The target was a DUF4219 domain-containing protein from almond (Prunus dulcis), possibly just one domain of it, and the binder was a 126-residue nanobody.

Target sequence: MASEPGTAELRTPVFNGENYEFWSIRMKTILKSHGLWDLVENGFDVSDPKPGKEEEEGSKVAEVEKSTMAEILMKDARALGLIQSAVSDQIFPKILNEETSKGAWDILKQEFRGDK

Starting nanobody: QVQLVESGGGLVQAGGSLRLSCAVSGRTFGVYVTGWFRQAPGKEREFVATINLLVDVTLYADSVKGRFTISRDTAKNMVFLQMNSLKIEDTALYYCAVAGPRSVFLRESPEEYDYWGQGTQVTVSS

Predicted structure:
Amino acid sequence: MASEPGTAELRTPVFNGENYEFWSIRMKTILKSHGLWDLVENGFDVSDPKPGKEEEEGSKVAEVEKSTMAEILMKDARALGLIQSAVSDQIFPKILNEETSKGAWDILKQEFRGDK
Amino acid sequence: QVQLVESGGGLVQAGGSLRLSCAVSGRTFGVYVTGWFRQAPGKEREFVATINLLVDVTLYADSVKGRFTISRDTAKNMVFLQMNSLKIEDTALYYCAVAGPRSVFLRESPEEYDYWGQGTQVTVSS
Repeated sequence: MASEPGTAELRTPVFNGENYEFWSIRMKTILKSHGLWDLVENGFDVSDPKPGKEEEEGSKVAEVEKSTMAEILMKDARALGLIQSAVSDQIFPKILNEETSKGAWDILKQEFRGDK
Repeated sequence: QVQLVESGGGLVQAGGSLRLSCAVSGRTFGVYVTGWFRQAPGKEREFVATINLLVDVTLYADSVKGRFTISRDTAKNMVFLQMNSLKIEDTALYYCAVAGPRSVFLRESPEEYDYWGQGTQVTVSS
């Protein structure tokens, strides 16, 4: 039996501008399998400090916030990378400036979802 | 509208254990931050533990660190608080709470949480 343990990466469907509905269903499934779909669909909000209050520098809360941000940005970059890898070179320019997976996904949805 | 229901409270002897559950339902879209708080009679609501469900990062109050563990079951939209080595001073009404959609930072302040359950009573006897 053949084994490629380092190739757990899914073969992503490549969107060439046709059959958006089929492509999007497959991509949602792939993103769900990585635990990424909730993040792609809903996004995240990093502007949540309490007005007039600041966390002490070097506190446990400040370190958790830094760690949380780093992990969320890494997770979103993974999702964005999957989406970018799933579009052809002719489609990629439509999303090249998007810095979040939700931003990239929403552009493709807005442009290609439905009959017009 | 998010609905929260706590369960698992009760009477337990000091040194014992109890597991609280928080069932989260309704519009759970983008709910990433869930926490546990407690309130003893005549006291302010105080932070116990919180978790970010996207990345499983946790934060605990110093008074419970090493004794309490927050965890989740994504299949059932449930968050748990395992409470071990219970002390009389852990006696309180325990609430679960969630922050608004897309909030990602763990906070100890109750005003950072938008939806609250009705609470479940934990009573620790000597």

The target's site ran from helical residues Asp38, Leu39 and Asn42 through an acid-rich loop (Gly43 to Glu54) to a helical stretch from Val64 to Lys75. Numbering is sequential along each chain and follows no antibody scheme. Nothing was measured in a lab: all structures and outcomes were computed.

## Design 1

A first pass changed valine 57 to proline in CDR2, and phenylalanine 105 to valine and serine 109 to asparagine in CDR3, and was predicted to hurt binding. Phe105 had rested against the target's Val46, Glu65 and Met69, whereas valine reached only Glu65, suggesting it was too small for that surface. Pro57 met the target's Glu71, and Asn109 found no steady partner.

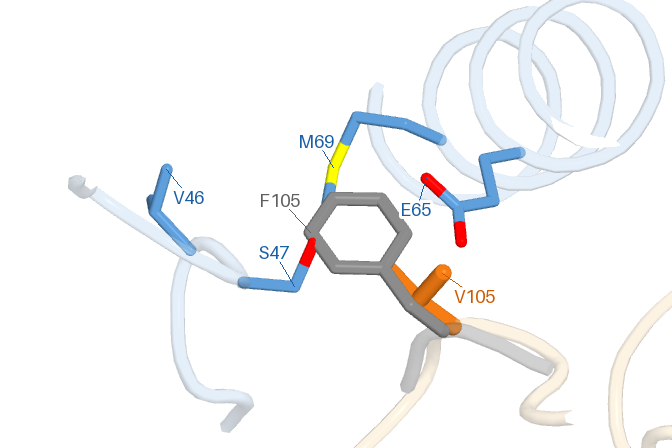
Phenylalanine 105 to valine near target Val46, Glu65 and Met69, with the old side chain gray, the new one orange and the target blue. The close-ups each come from a single predicted structure, whose polar contacts are dashed; some don't hold up in repeat predictions, and the text doesn't count them.

## Design 2

Swapping glycine 30 to asparagine and tyrosine 32 to histidine in CDR1, with glutamate 112 to serine in CDR3, gave a stronger predicted binder. Where glycine had hardly made contact, Asn30 hydrogen-bonded to the target's Asp38, Glu41 and Asn42. His32 kept tyrosine's bond to the target's Gly43 backbone and lay against Asp38 and Asn42 instead of Phe44. Ser112 removed a negative charge near the target's Asp48. Any of these could have helped, and all were carried forward.

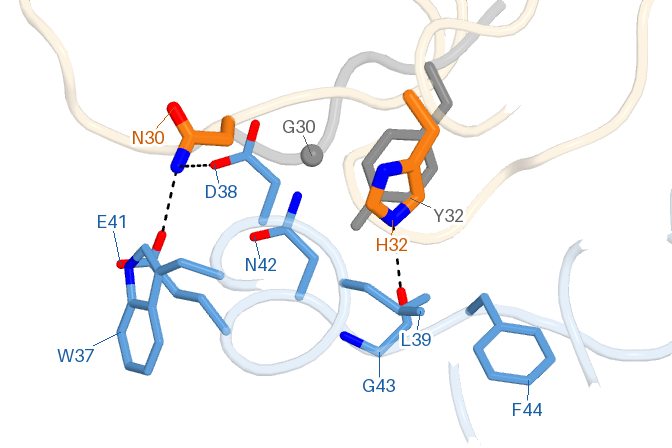
Tyrosine 32 to histidine and glycine 30 to asparagine near target Asp38, Asn42 and Gly43.

## Design 3

For predicted binding, leucine 54 to phenylalanine (CDR2), glycine 100 to serine and glutamate 108 to threonine (both CDR3) were together highly detrimental. Leu54 had nestled against the target's Leu39 and Ile72, while the other two had no steady contacts. The new complex could not be placed reliably, leaving the cause unclear.

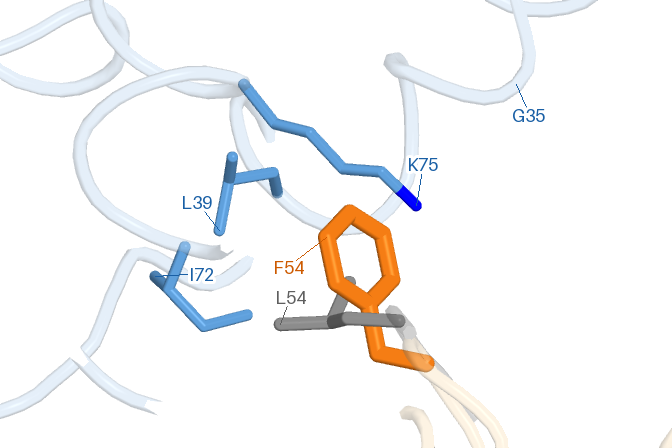
Leucine 54 to phenylalanine near target Leu39, Ile72 and Lys75.

## Design 4

Changing asparagine 30 to glycine, arginine 102 to glycine and serine 112 to glutamate appeared to hurt modelled binding badly. No dependable pose emerged. Besides undoing two earlier edits, this removed a CDR3 side chain that had lain along the target's Gly43 and Phe44 and formed a salt bridge with Asp45.

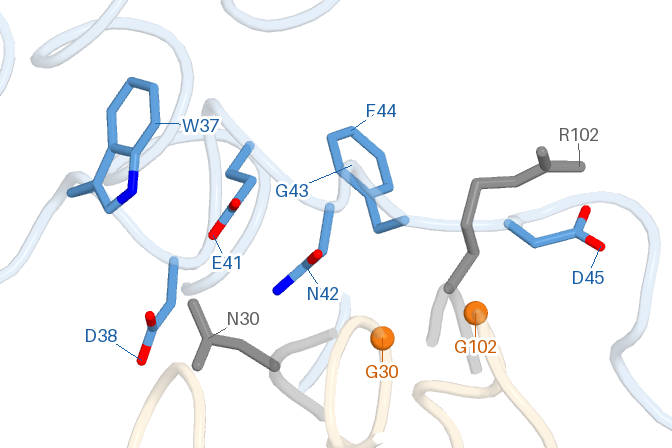
Arginine 102 to glycine and asparagine 30 to glycine near target Asp38, Asn42, Phe44 and Asp45.

## Design 5

Swapping valine 31 to alanine, serine 109 to tyrosine and serine 112 to tyrosine left the nanobody a stronger predicted binder. Ser109 had lacked a steady partner, but Tyr109 hydrogen-bonded to the target's Asp48 and the backbone of Lys50 and Gly52, and rested on Gly52. A long ring with a polar tip plausibly suited this loop, though the edit was not tested alone. Ala31 and Tyr112, like their predecessors, made little or no contact. This became the best design so far.

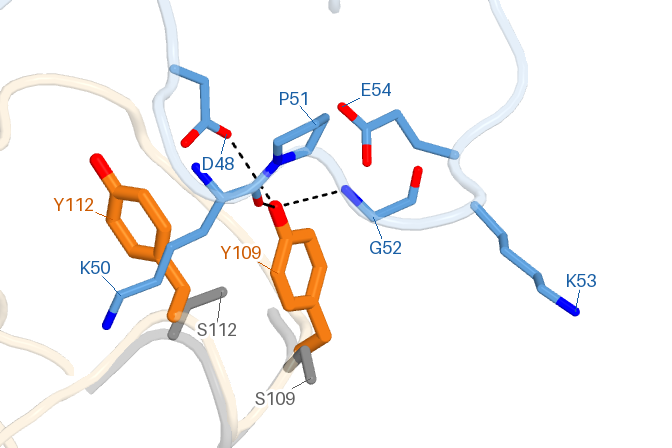
Serine 109 to tyrosine and serine 112 to tyrosine near target Asp48, Lys50 and Gly52.

## Design 6

In CDR3, phenylalanine 105 to leucine, arginine 107 to serine and tyrosine 112 to threonine proved very detrimental to predicted binding. Phe105 had covered the target's Val46, Ser47, Asp48 and Met69, but leucine met only Glu65. Serine could not replace Arg107's salt bridges to the target's Asp48 and Glu65. Lost coverage and lost charge pairing probably both mattered.

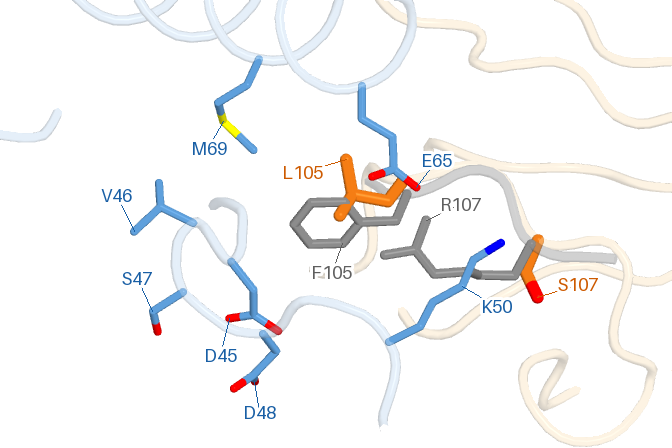
Phenylalanine 105 to leucine and arginine 107 to serine near target Val46, Asp48, Glu65 and Met69.

## Design 7

Changing valine 57 to isoleucine, arginine 102 to histidine and tyrosine 109 to leucine was predicted to hurt binding severely. His102 kept the backbone bond to the target's Asp45 but, being shorter and mostly neutral, lost the salt bridge. Leu109 touched the target's Lys53 and made none of tyrosine's hydrogen bonds. Ile57's new packing on the target's Ser67 and Thr68 evidently did not compensate.

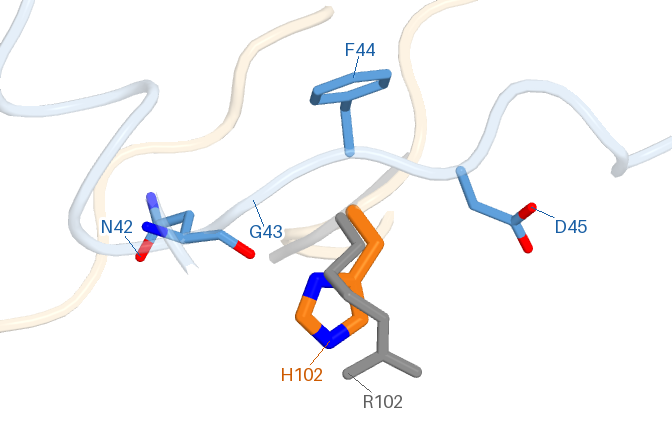
Arginine 102 to histidine near target Asn42, Phe44 and Asp45.

## Design 8

Swapping leucine 54 to isoleucine, arginine 102 to glycine and glutamate 108 to valine produced a much weaker predicted binder. Ile54 still contacted the target's Leu39 and Ile72, and Val108 gained a contact with its Val61. Gly102 retained only the backbone bond to the target's Asp45, and the binder's Asn30 lost its hydrogen bonds, making the missing arginine the likeliest cause.

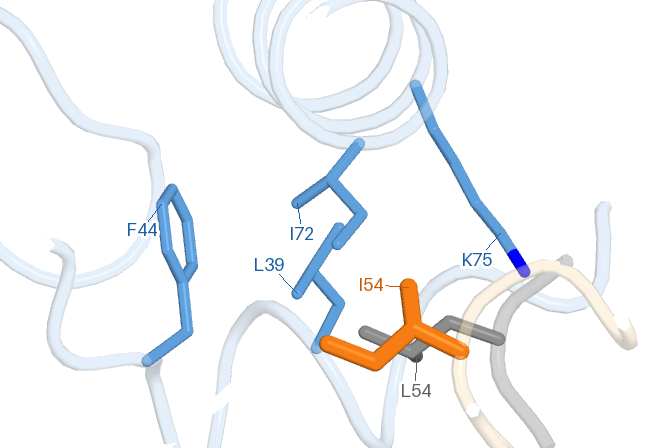
Leucine 54 to isoleucine near target Leu39, Ile72 and Lys75.

## Design 9

As far as predicted binding went, phenylalanine 29 to glutamine, valine 55 to threonine and arginine 107 to methionine were strongly detrimental. Uncharged Met107 leaned on the target's Lys50 instead of pairing with Asp48 and Glu65, a likely cost. The more polar Thr55 kept valine's contact with the target's Glu71 but lost Lys75. CDR1 position 29 stayed peripheral.

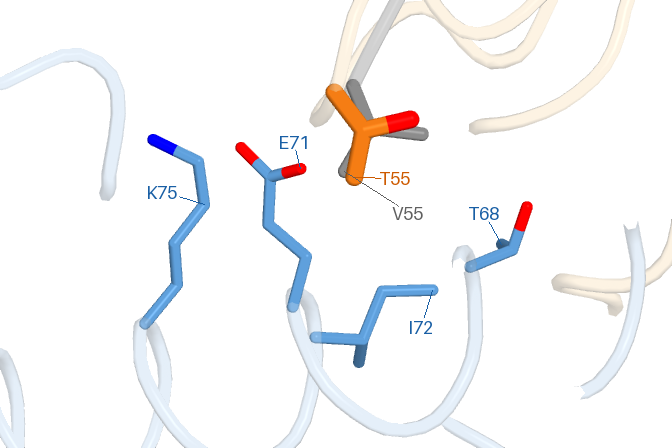
Valine 55 to threonine near target Glu71, Ile72 and Lys75.

## Design 10

Changing histidine 32 to asparagine, arginine 102 to lysine and arginine 107 to lysine seemed to hurt modelled binding. Asn32 still bonded to the target's Gly43 and added a bond to Asn42, but lost histidine's packing. Lys102 lay against the target's Asp45 without a salt bridge, while Lys107 paired with Glu55 and Glu65 rather than Asp48 and Glu65. Arginine's reach and shape may therefore matter as well as its charge.

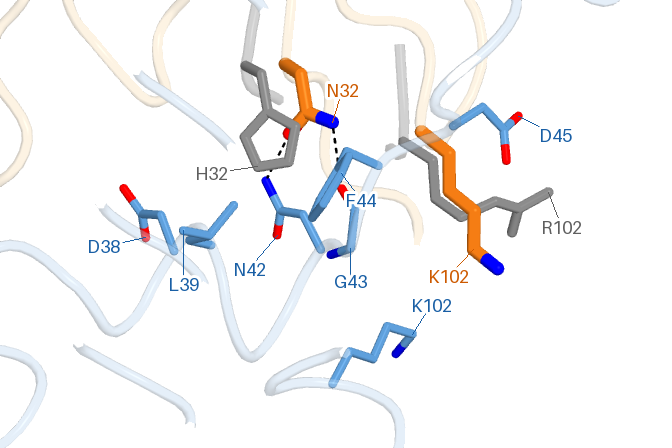
Arginine 102 to lysine and histidine 32 to asparagine near target Asp38, Asn42, Gly43 and Asp45.

## Design 11

Swapping leucine 54 to phenylalanine, alanine 99 to glutamine and tyrosine 112 to glutamate left a far weaker predicted binder. Phe54 kept leucine's contacts with the target's Leu39 and Ile72 and also packed on Lys75, Gln99 made no steady contact, and Glu112 only grazed the loop. These contacts did not explain the drop, though the binder's His32 also lost its packing on the target's Asp38 and Asn42.

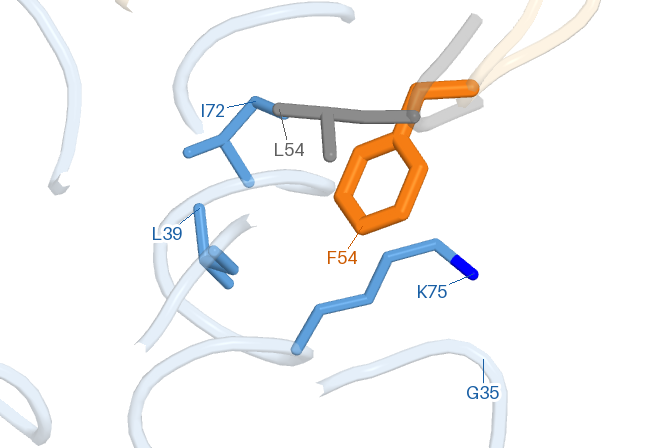
Leucine 54 to phenylalanine beside target Leu39, Ile72 and Lys75.

## Design 12

For predicted binding, asparagine 30 to serine, histidine 32 to leucine and valine 57 to aspartate were very detrimental. With no trustworthy pose, the reason was uncertain. Leucine's side chain could not replace His32's hydrogen bond to the target's Gly43, and serine may have been too short to reach Asp38.

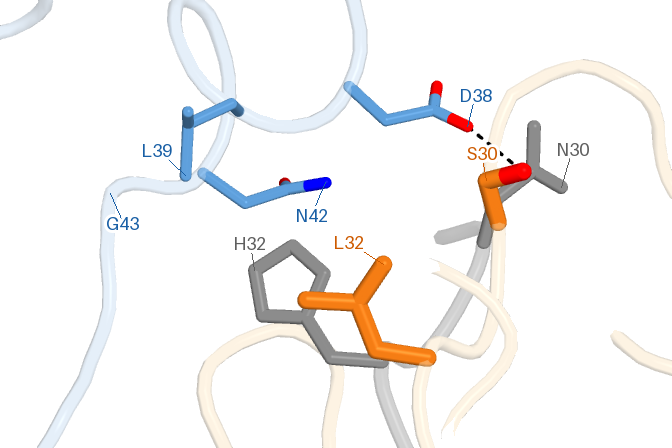
Histidine 32 to leucine and asparagine 30 to serine near target Asp38, Asn42 and Gly43.

## Design 13

Changing phenylalanine 29 to leucine, leucine 54 to proline and proline 101 to alanine was predicted to hurt binding greatly. Pro54 made a backbone bond to the target's Lys75 but left the hydrophobic Leu39 and Ile72. Ala101 lost proline's packing and backbone bond with the target's Asn42, perhaps because CDR3 loosened. Leu29 stayed marginal.

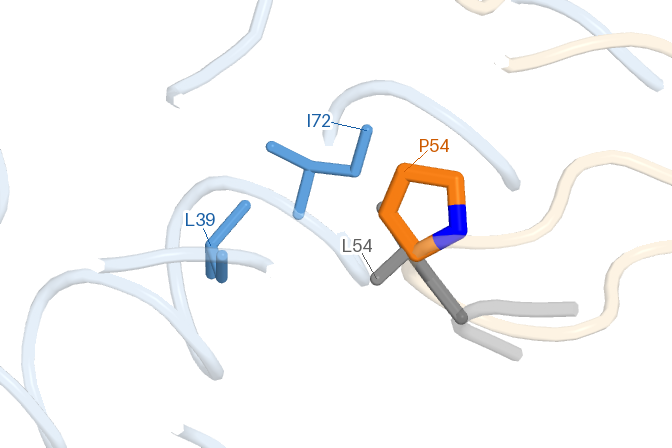
Leucine 54 to proline near target Leu39 and Ile72.

## Design 14

Swapping histidine 32 to methionine, tyrosine 112 to arginine and aspartate 114 to isoleucine gave a much weaker predicted binder. Met32 merely brushed the target, without histidine's packing or bond to Gly43. In CDR3, Ile114 gave up aspartate's salt bridge to the target's Lys50, and Arg112 made no firm contact. Both lost polar links probably contributed.

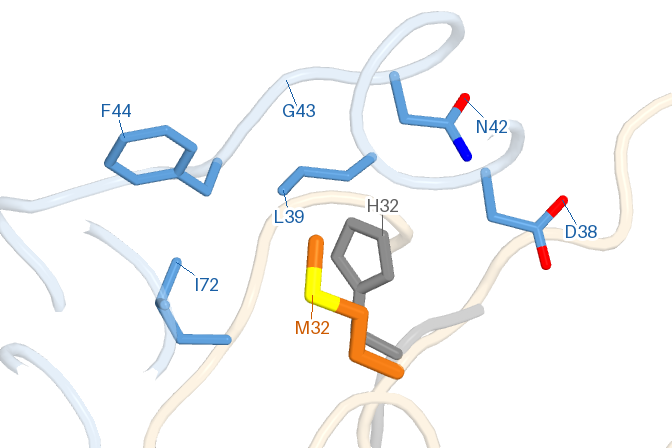
Histidine 32 to methionine near target Asp38, Asn42 and Gly43.

## Design 15

As for predicted binding, asparagine 52 to phenylalanine, arginine 102 to tyrosine and aspartate 114 to leucine were severely detrimental. The pose was too uncertain to interpret, but the edits removed the charges that had paired with the target's Asp45 and Lys50. They also added bulk in CDR2, where Asn52 had skimmed the target's Thr68 and Ile72.

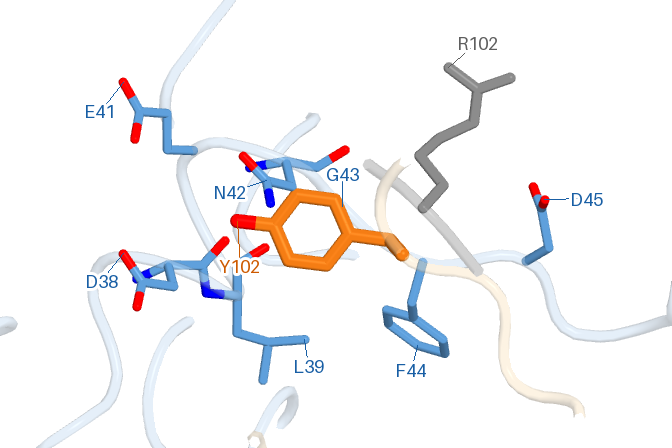
Arginine 102 to tyrosine, laid onto the earlier design's pose, near target Gly43, Phe44 and Asp45.

## What the predictions favored

Design 5 was the best overall, with a confidently modelled interface and far better predicted binding than the start. It carried glycine 30 to asparagine, valine 31 to alanine, tyrosine 32 to histidine, serine 109 to tyrosine and glutamate 112 to tyrosine.

Final nanobody: QVQLVESGGGLVQAGGSLRLSCAVSGRTFNAHVTGWFRQAPGKEREFVATINLLVDVTLYADSVKGRFTISRDTAKNMVFLQMNSLKIEDTALYYCAVAGPRSVFLREYPEYYDYWGQGTQVTVSS

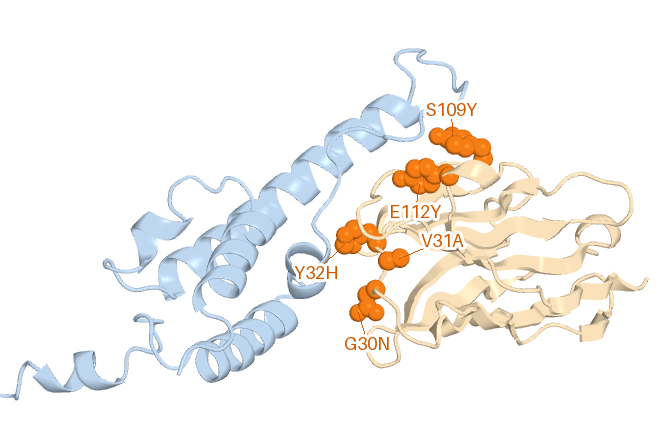
The final complex, with the target pale blue, the binder pale orange and side chains that differ from the start as orange spheres.

Because edits came in threes, each position's role remains an inference. Around the target's Asp38, Asn42 and Gly43, the predictions favored polar Asn30 and His32, supported by Pro101. On its Leu39 and Glu71 to Lys75, they favored the aliphatic Leu54, Val55 and Val104. CDR3 did best with arginines at 102 and 107 facing the target's Asp45, Asp48 and Glu65, Asp114 opposite its Lys50, a broad ring at 105 and a hydrogen-bonding tyrosine at 109.

The predictions argued against replacing either arginine, even with lysine, shrinking Phe105, putting purely hydrophobic side chains at 32, 109 or 114, placing phenylalanine or proline at 54, or returning a negative charge to 112.